Client: The surface we want to cover is largely greasy, with a tryptophan, a proline and several aliphatic side chains, yet an arginine and exposed backbone groups sit among them. An oily binder leaves the polar groups unsatisfied, and a polar one wastes the grease. The target is the TNase-like domain-containing protein from Aminivibrio sp., and the binder is a small helical minibinder.

Target sequence: MEEAARSGAGLWSRSENRIFNPSQVWSEATVLAGSFVTVRMTLERVEERGRRILLSQGRLTVTAYRNSRTEALLGLRKGDRVTVRGKLVLSPRGCEIPVASFLQVSRDSDG
Starting binder sequence: NEEEMRKFVREFLEQVLEVLEKGKPSDVPRVARNVEQLLNIIKESKVDSEELKRSISAVKIRLKEASKNPGELEEVIELLKKNIKLLE

This is the structural model for those sequences.
Amino acid sequence: MEEAARSGAGLWSRSENRIFNPSQVWSEATVLAGSFVTVRMTLERVEERGRRILLSQGRLTVTAYRNSRTEALLGLRKGDRVTVRGKLVLSPRGCEIPVASFLQVSRDSDG
Amino acid sequence: NEEEMRKFVREFLEQVLEVLEKGKPSDVPRVARNVEQLLNIIKESKVDSEELKRSISAVKIRLKEASKNPGELEEVIELLKKNIKLLE
């Protein structure tokens, strides 16, 4: 879709350099799904459900299968501010960013 | 759980409406694809609601037509408003 690439400059600019919060990413999920996004969020829940780690705020859930690359995510707590990078996908609860590594999630309170 | 899915679908359609009303026609093909993904999510869910499936399918069909014929976009907007109201 070569024509879309030229006319899609707005979408590219919108997602590539922009940091969303969960409300913003959800409000644009119909356009952003399928794209890599950067989201800054304040965790409302940190859960482990079976072998899955769930970090959520609002309609956005960051998910990971628990393994040696993602286990560190369980050290995060409600109230932590984090920046997440990953591919946005739709889910029954809203939208989701599956991550495969703790490297995709960083704490914002840098010392 | 059908109530949560109904709310999710209504909110999603409200987002589609906002995108179309703000006049970014270049987004229409992506929006149409993501509406199709939503229909697949509903079909694979345990929620058996013919109302939700009909609402999304109607929007999907009209969005695909509007991707090819931009003059039909206003009809999609009116269809969205109707479906959002029905899902209240």

I want to take the swaps in turn, each made on the best design so far, the incumbent.

Consultant: One caution first: the structures and the effects are all computed from modelled interfaces, and none is measured. Whether any of these designs really binds is unknown.

Client: The first step is Q15N, in the binder's helix 1. The starting design has no reliable modelled placement on the target, so I can't say what Q15 touches. Does Q15N cost us anything in predicted binding?

Consultant: No, predicted binding improves, and N15 enters the incumbent. N15 now sits against target S27, and its side chain hydrogen-bonds to the backbone of target W26. The shorter amide may simply suit this spot, but without a trustworthy earlier pose there is nothing to compare it with.

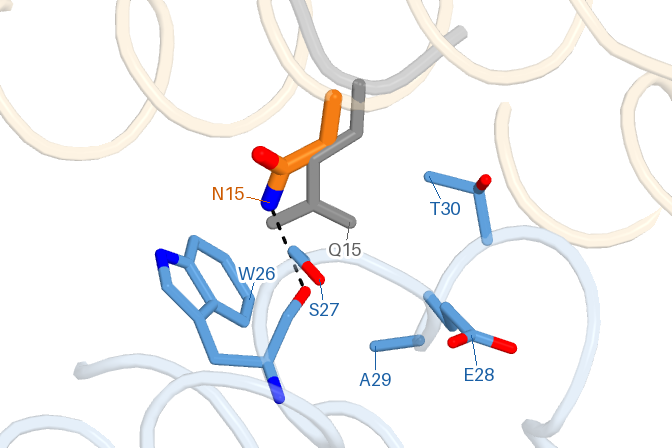
Q15N near target W26 and S27, with the old side chain gray, the new one orange and the target's residues blue. Throughout, dashed lines are the polar contacts of just the one model drawn; the text follows the consensus of the predictions, so the two can differ.

Client: Next is R30K, in helix 2. R30 packs against target V31 and hydrogen-bonds to its backbone. Would R30K leave the binder binding any differently from the incumbent?

Consultant: Yes, more strongly, by prediction, so K30 joins N15. K30 makes only slight contact with target T30, V31 and S35, and the hydrogen bond is gone. The positive charge is kept, but the contacts don't explain the gain.

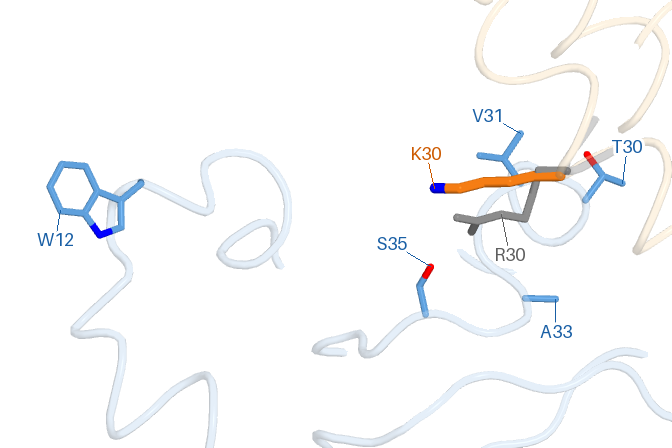
R30K near target T30, V31 and S35.

Client: Now V16I + V31I. V16, in helix 1, packs against target T30. The binder's V31, in helix 2, only grazes target T30 and V31. What is the expected affinity change?

Consultant: A decrease, so the incumbent keeps both valines. I16 still packs against target T30, and I31 now packs firmly against target T30 and V31. That extra contact doesn't pay. Added bulk may be hard to accommodate here, though the pair can't show which isoleucine is at fault.

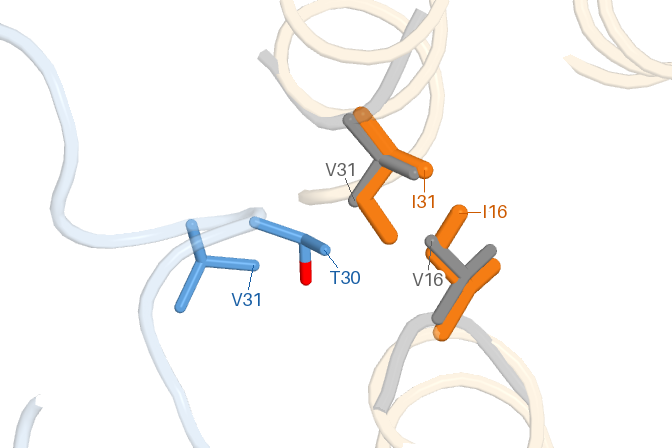
V16I + V31I near target T30 and V31.

Client: The next step is E11K + V19T, both in helix 1. E11 packs against target W26, hydrogen-bonds to it and forms a salt bridge with target R59. V19 packs against target V31. Does this pair cost us anything in predicted binding?

Consultant: No cost; predicted binding holds at about the same level, and neither swap is kept. K11 only brushes target W26 and R59, while T19 hydrogen-bonds to target T30. Elsewhere, F8 packs against target S91 and N34 hydrogen-bonds to the backbone of target A29. Those gains may offset the lost salt bridge.

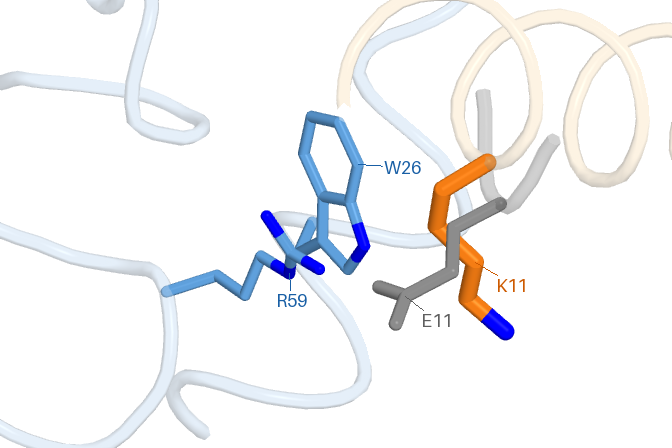
E11K near target W26 and R59.

Client: Then I41V, in helix 2. I41 packs against target L90, S91 and P92. Would I41V make the binder bind any differently from the incumbent?

Consultant: Yes, more weakly, the model predicts, so I41 stays. V41 keeps only target P92. N15 gains packing on target W26, and K30 gains a hydrogen bond to the backbone of target V31, but neither makes up the difference. The smaller side chain probably covers too little of this greasy patch.

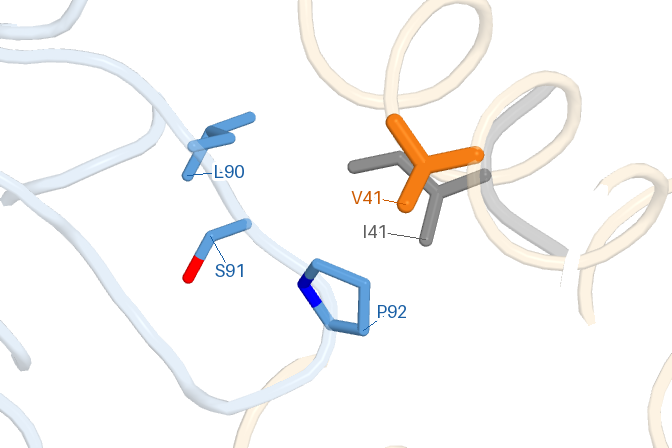
I41V near target L90, S91 and P92.

Client: What about N34S, also in helix 2? N34 hydrogen-bonds to the backbone of target T30 and packs against target T30 and L90. What affinity change is expected?

Consultant: None to speak of, and N34 stays. S34 keeps the hydrogen bond and the packing on target T30 but gives up target L90, which I41 also loses. Serine is small but can still hydrogen-bond, which may be why so little changes.

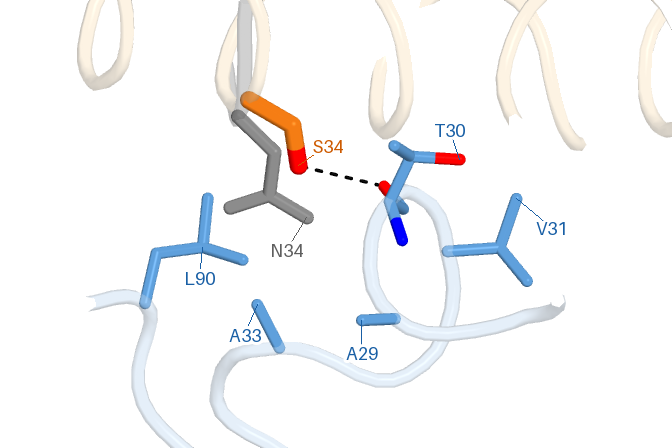
N34S near target T30 and L90.

Client: Back in helix 1, E11F. E11 has its packing and hydrogen bond on target W26 and its salt bridge with target R59. Does E11F cost us anything in predicted binding?

Consultant: Yes, a large predicted loss, so E11 stays. The model no longer finds a dependable placement, leaving no new contacts to read. Phenylalanine can't pair with target R59, but neither can K11, which holds level alongside V19T. The lost salt bridge alone is therefore not a full explanation.

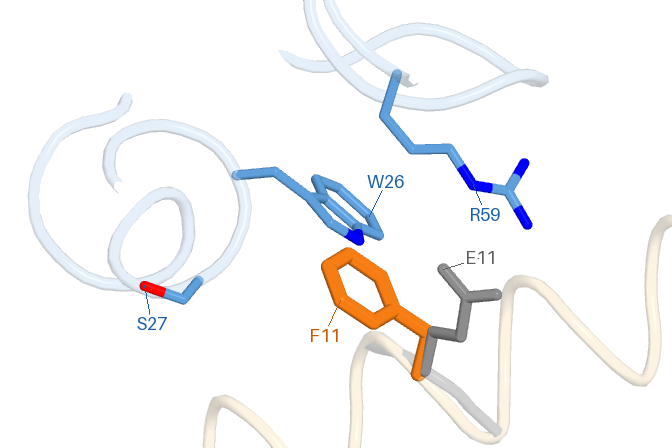
E11F near target W26 and R59, with the variant laid onto the earlier design's pose.

Client: The next step is N34V. N34 still hydrogen-bonds to the backbone of target T30 and packs against target T30 and L90. Would N34V bind any differently from the incumbent?

Consultant: Yes, far more weakly, by prediction, and N34 stays. Again no trustworthy pose emerges. Valine's side chain can't hydrogen-bond, whereas serine's can, and serine holds level here. The likely need is that bond to the target's backbone.

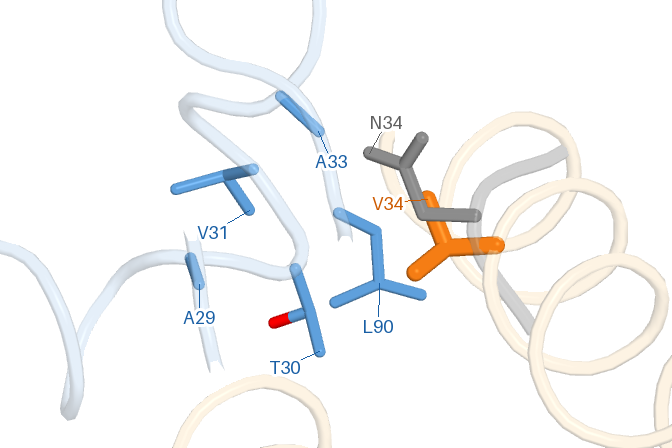
N34V near target T30 and L90.

Client: Now F8E + V19F in helix 1. F8 packs against target W26, P92, R93 and G94, and V19 against target V31. What is the expected affinity change?

Consultant: A large decrease, so F8 and V19 stay. The model can't place this variant reliably. E8 brings a charge to a largely greasy contact, and F19 adds bulk. Either could be responsible, and the pair doesn't separate them.

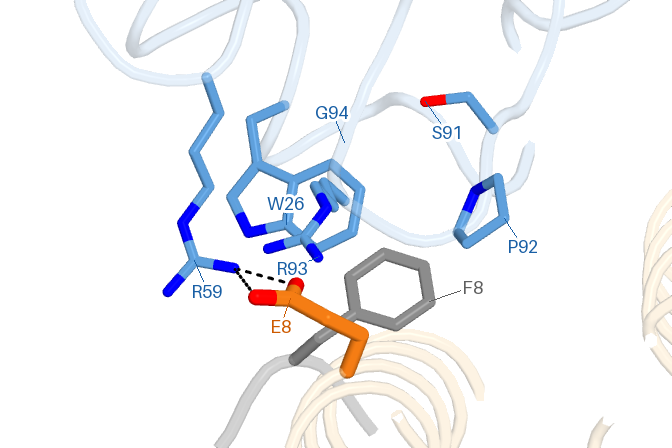
F8E near target W26, P92, R93 and G94.

Client: Next, L38M + I41V in helix 2. L38 has no steady contact with the target, and I41 packs against target L90, S91 and P92. Does the pair cost us anything in predicted binding?

Consultant: No, predicted binding improves, and M38 and V41 join N15 and K30 in the incumbent. M38 packs against target W26 and L90, V41 keeps only target P92, and F8 adds target R59. In exchange, E11 loses its packing on target W26, F12 on L90 and V16 on T30. I41V alone is predicted to weaken binding, so the long, flexible methionine probably supplies the gain, at least beside V41.

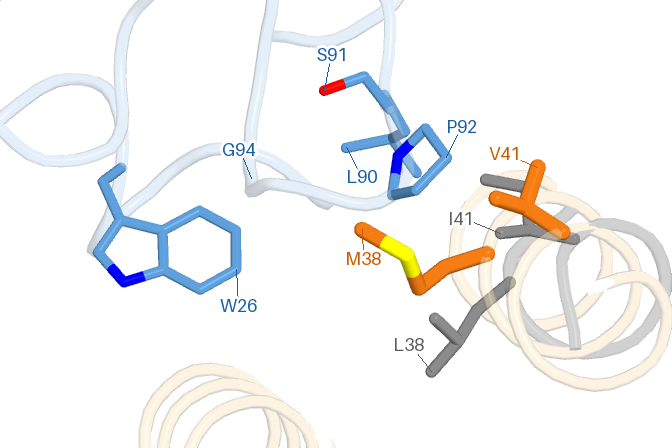
L38M + I41V near target W26, L90 and P92.

Client: The next step is E11H + F12D in helix 1. E11 hydrogen-bonds to target W26 and bridges to target R59, while F12 packs against target W26 and T30. Would this pair bind any differently from the incumbent?

Consultant: Yes, far more weakly, the model predicts, and both residues stay. No reliable placement survives. D12 puts a charge where an aromatic ring meets the target, and H11 gives up the negative charge beside target R59. Either change may be to blame.

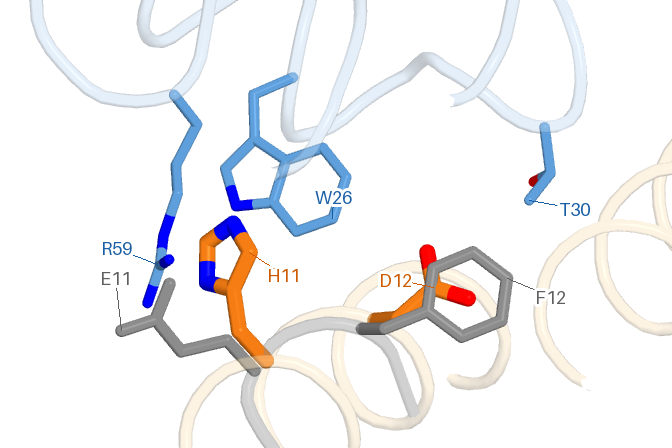
E11H + F12D near target W26, T30 and R59, with the variant laid onto the earlier design's pose.

Client: Then E11D + N34S. E11 has the same hydrogen bond and salt bridge, and N34 packs against target T30 and hydrogen-bonds to its backbone. What affinity change is expected?

Consultant: A decrease, so E11 and N34 stay. D11 keeps the salt bridge with target R59 but loses the hydrogen bond to target W26, while S34 keeps its contacts. D27 now packs against target V31, and K30 hydrogen-bonds to the backbone of target A33. N34S alone holds level on an earlier incumbent, so suspicion falls on the shorter acid, though nothing isolates it.

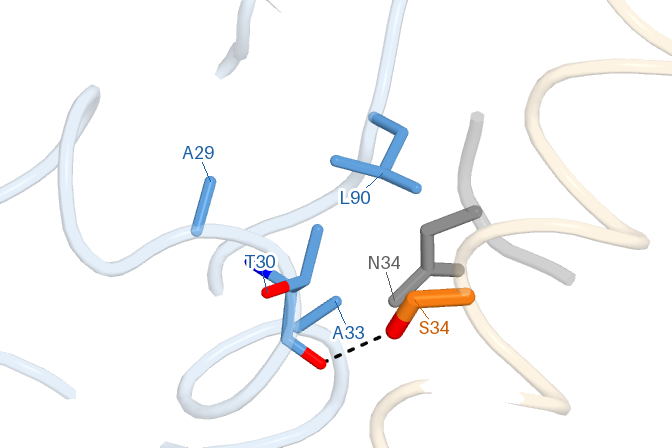
N34S, from the E11D + N34S step, near target T30 and A33.

Client: Now V31H in helix 2. The binder's V31 packs against target T30. Does V31H cost us anything in predicted binding?

Consultant: Yes, a large predicted loss, so the valine stays. H31 packs against target V31 instead, and K30 loses its own packing there. Histidine is larger and more polar than valine, which may suit this position poorly. Isoleucine, also larger, belongs to a losing pair too.

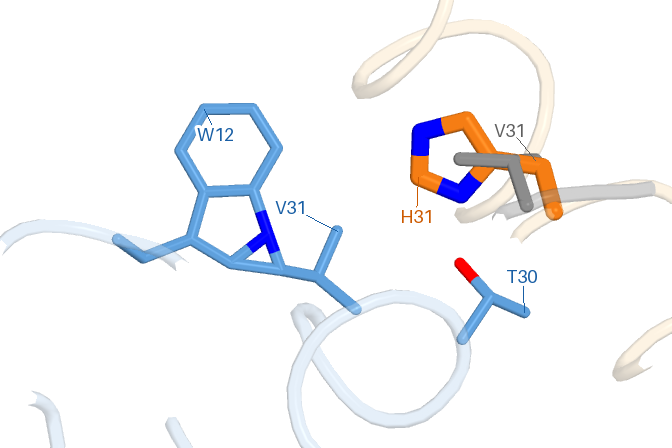
V31H near target T30 and V31, with the old binder laid onto the new pose.

Client: The next step is M38Y + V41K. M38 packs against target W26 and L90, and V41 against target P92. Would this pair bind any differently from the incumbent?

Consultant: Yes, far more weakly, by prediction, so M38 and V41 stay. Y38 packs against target S91 and P92 and hydrogen-bonds to the backbone of P92. K41 stays on target P92 and hydrogen-bonds to the backbone of L90, and I42 also reaches P92. Only K30's packing on target V31 disappears. These contacts don't explain so large a drop; a charge brought into a greasy patch is one possible cost.

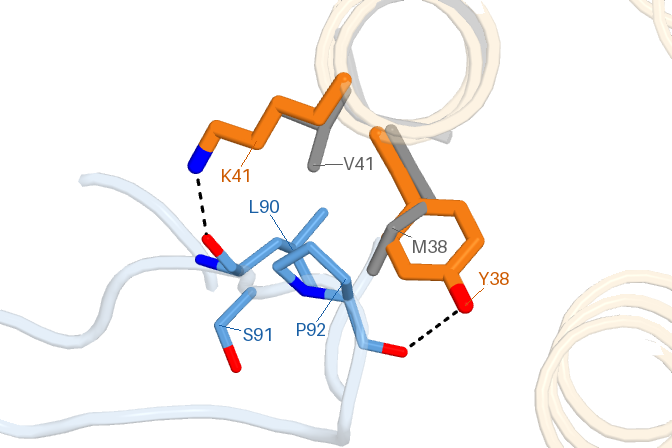
M38Y + V41K near target L90, S91 and P92, with the old binder laid onto the new pose.

Client: Next, V16R in helix 1. V16 only just meets target T30. What is the expected affinity change?

Consultant: A large decrease, so V16 stays. The model offers no dependable pose. A long, charged side chain probably fits badly where a compact greasy one sits. Even I16, just slightly larger, belongs to a losing pair.

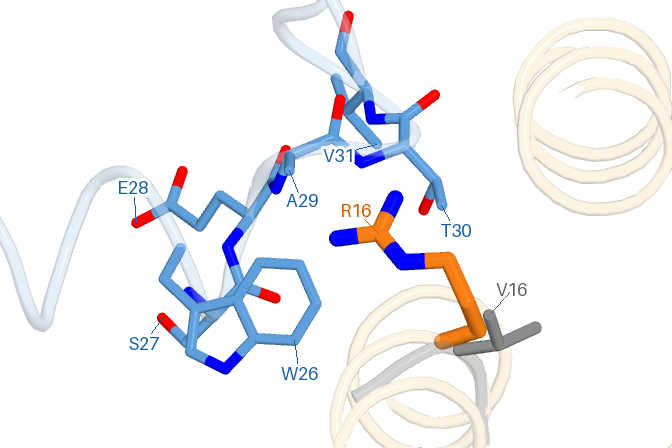
V16R near target T30, with the variant laid onto the earlier design's pose.

Client: Now F8T, near the start of helix 1. F8 packs against target W26, R59, P92, R93 and G94. Does F8T cost us anything in predicted binding?

Consultant: No, predicted binding improves, and T8 joins the incumbent. T8 packs against target W26 and P92 and hydrogen-bonds to target R59 and to the backbone of P92. M5 now packs against target P92, E11 against W26 and F12 against L90. The smaller, polar side chain probably trades bulk for hydrogen bonds and leaves its neighbours more room.

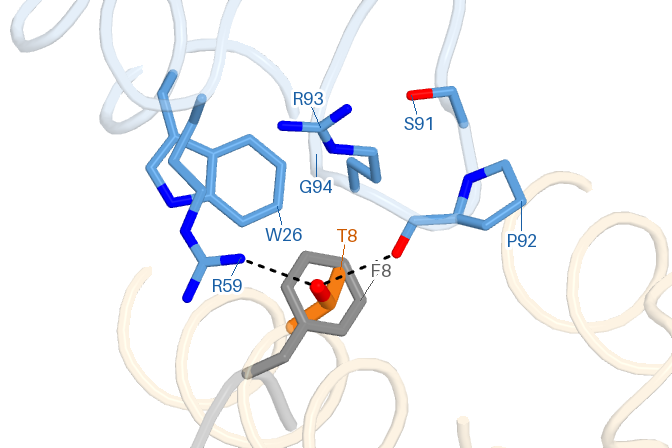
F8T near target W26, R59 and P92.

Client: Then M5N + F12L in helix 1. M5 packs against target P92, and F12 against target W26, T30 and L90. Would the pair bind any differently from the incumbent?

Consultant: Yes, far more weakly, the model predicts, and M5 and F12 stay. N5 has no steady contact, and L12 merely skims target W26 and T30. T8 loses its packing on target W26 and P92, and V16 on T30. K30 gains a hydrogen bond to the backbone of target V31, and the binder's V31 and V35 pack against target T30, but that is too little. Both swaps give up greasy contact, so the blame can't be divided.

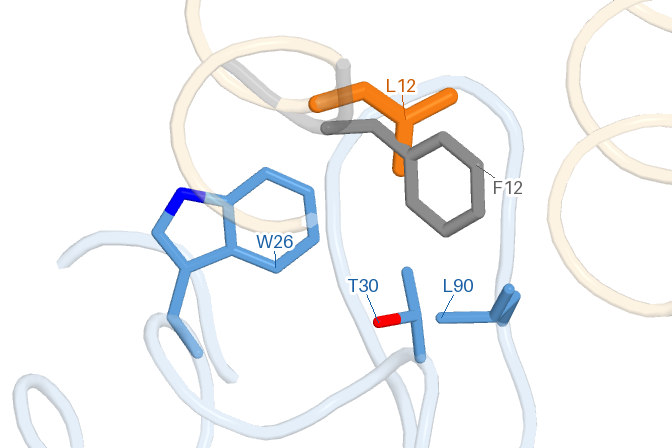
F12L, from the M5N + F12L step, near target W26, T30 and L90.

Client: The next step is M5W + K7M. M5 packs against target P92, and K7 grazes target R59. What affinity change is expected?

Consultant: A large decrease, so M5 and K7 stay. W5 still packs against target P92, and M7 still grazes R59. However, T8 loses target P92 and V41 loses L90, while Q37 gains L90. The bulky tryptophan may disturb its neighbours, but the pair leaves that unproven.

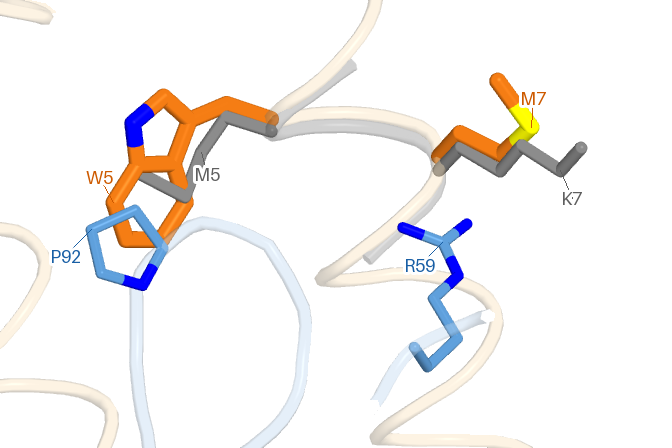
M5W + K7M near target R59 and P92.

Client: So which design stands best overall?

Consultant: The incumbent carrying F8T, Q15N, R30K, L38M and I41V. It is predicted to bind far more strongly than the starting design, through a confidently modelled interface.

Final binder sequence: NEEEMRKTVREFLENVLEVLEKGKPSDVPKVARNVEQMLNVIKESKVDSEELKRSISAVKIRLKEASKNPGELEEVIELLKKNIKLLE

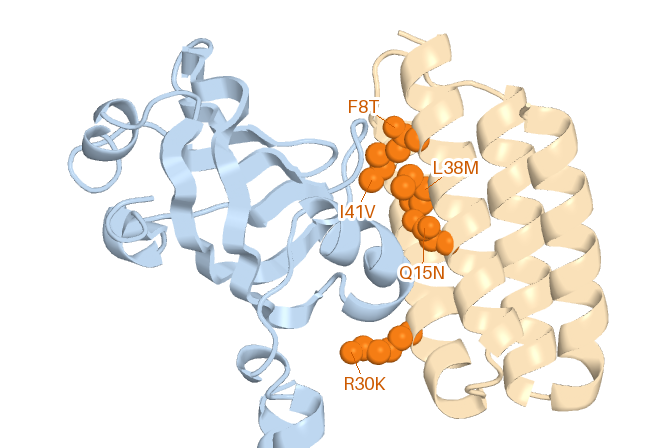
The whole final complex, with the target pale blue, the binder pale orange and the side chains that differ from the start as orange spheres.

Client: What, then, does this target want from a binder?

Consultant: The predictions favor a greasy core with a few well-placed polar groups. In helix 1, keep F12 on target W26, T30 and L90, and M5 on P92; every swap tried at either is in a losing pair. Keep V16 compact and uncharged beside target T30. At position 8, a small hydroxyl side chain that reaches target R59 and the backbone of P92 is favored over phenylalanine. N15 serves the backbone of target W26.

E11 pairs with target R59 and W26. Phenylalanine fares badly there, yet lysine holds level alongside V19T, so the acid looks useful rather than proven essential.

In helix 2, position 34 needs a side chain that can hydrogen-bond to the backbone of target T30: asparagine or serine, not valine. Keep valine at 31, since larger replacements are predicted to lose, although isoleucine is tested only in a pair. Lysine is favored over arginine at 30, for reasons the contacts don't show. Treat 38 and 41 together: methionine with valine covers target L90 and P92 well, while valine at 41 without that methionine is predicted to weaken binding, as is the tyrosine and lysine pair.

Above all, avoid putting charge or extra bulk into the greasy contacts, and don't assume that more contacts mean stronger predicted binding.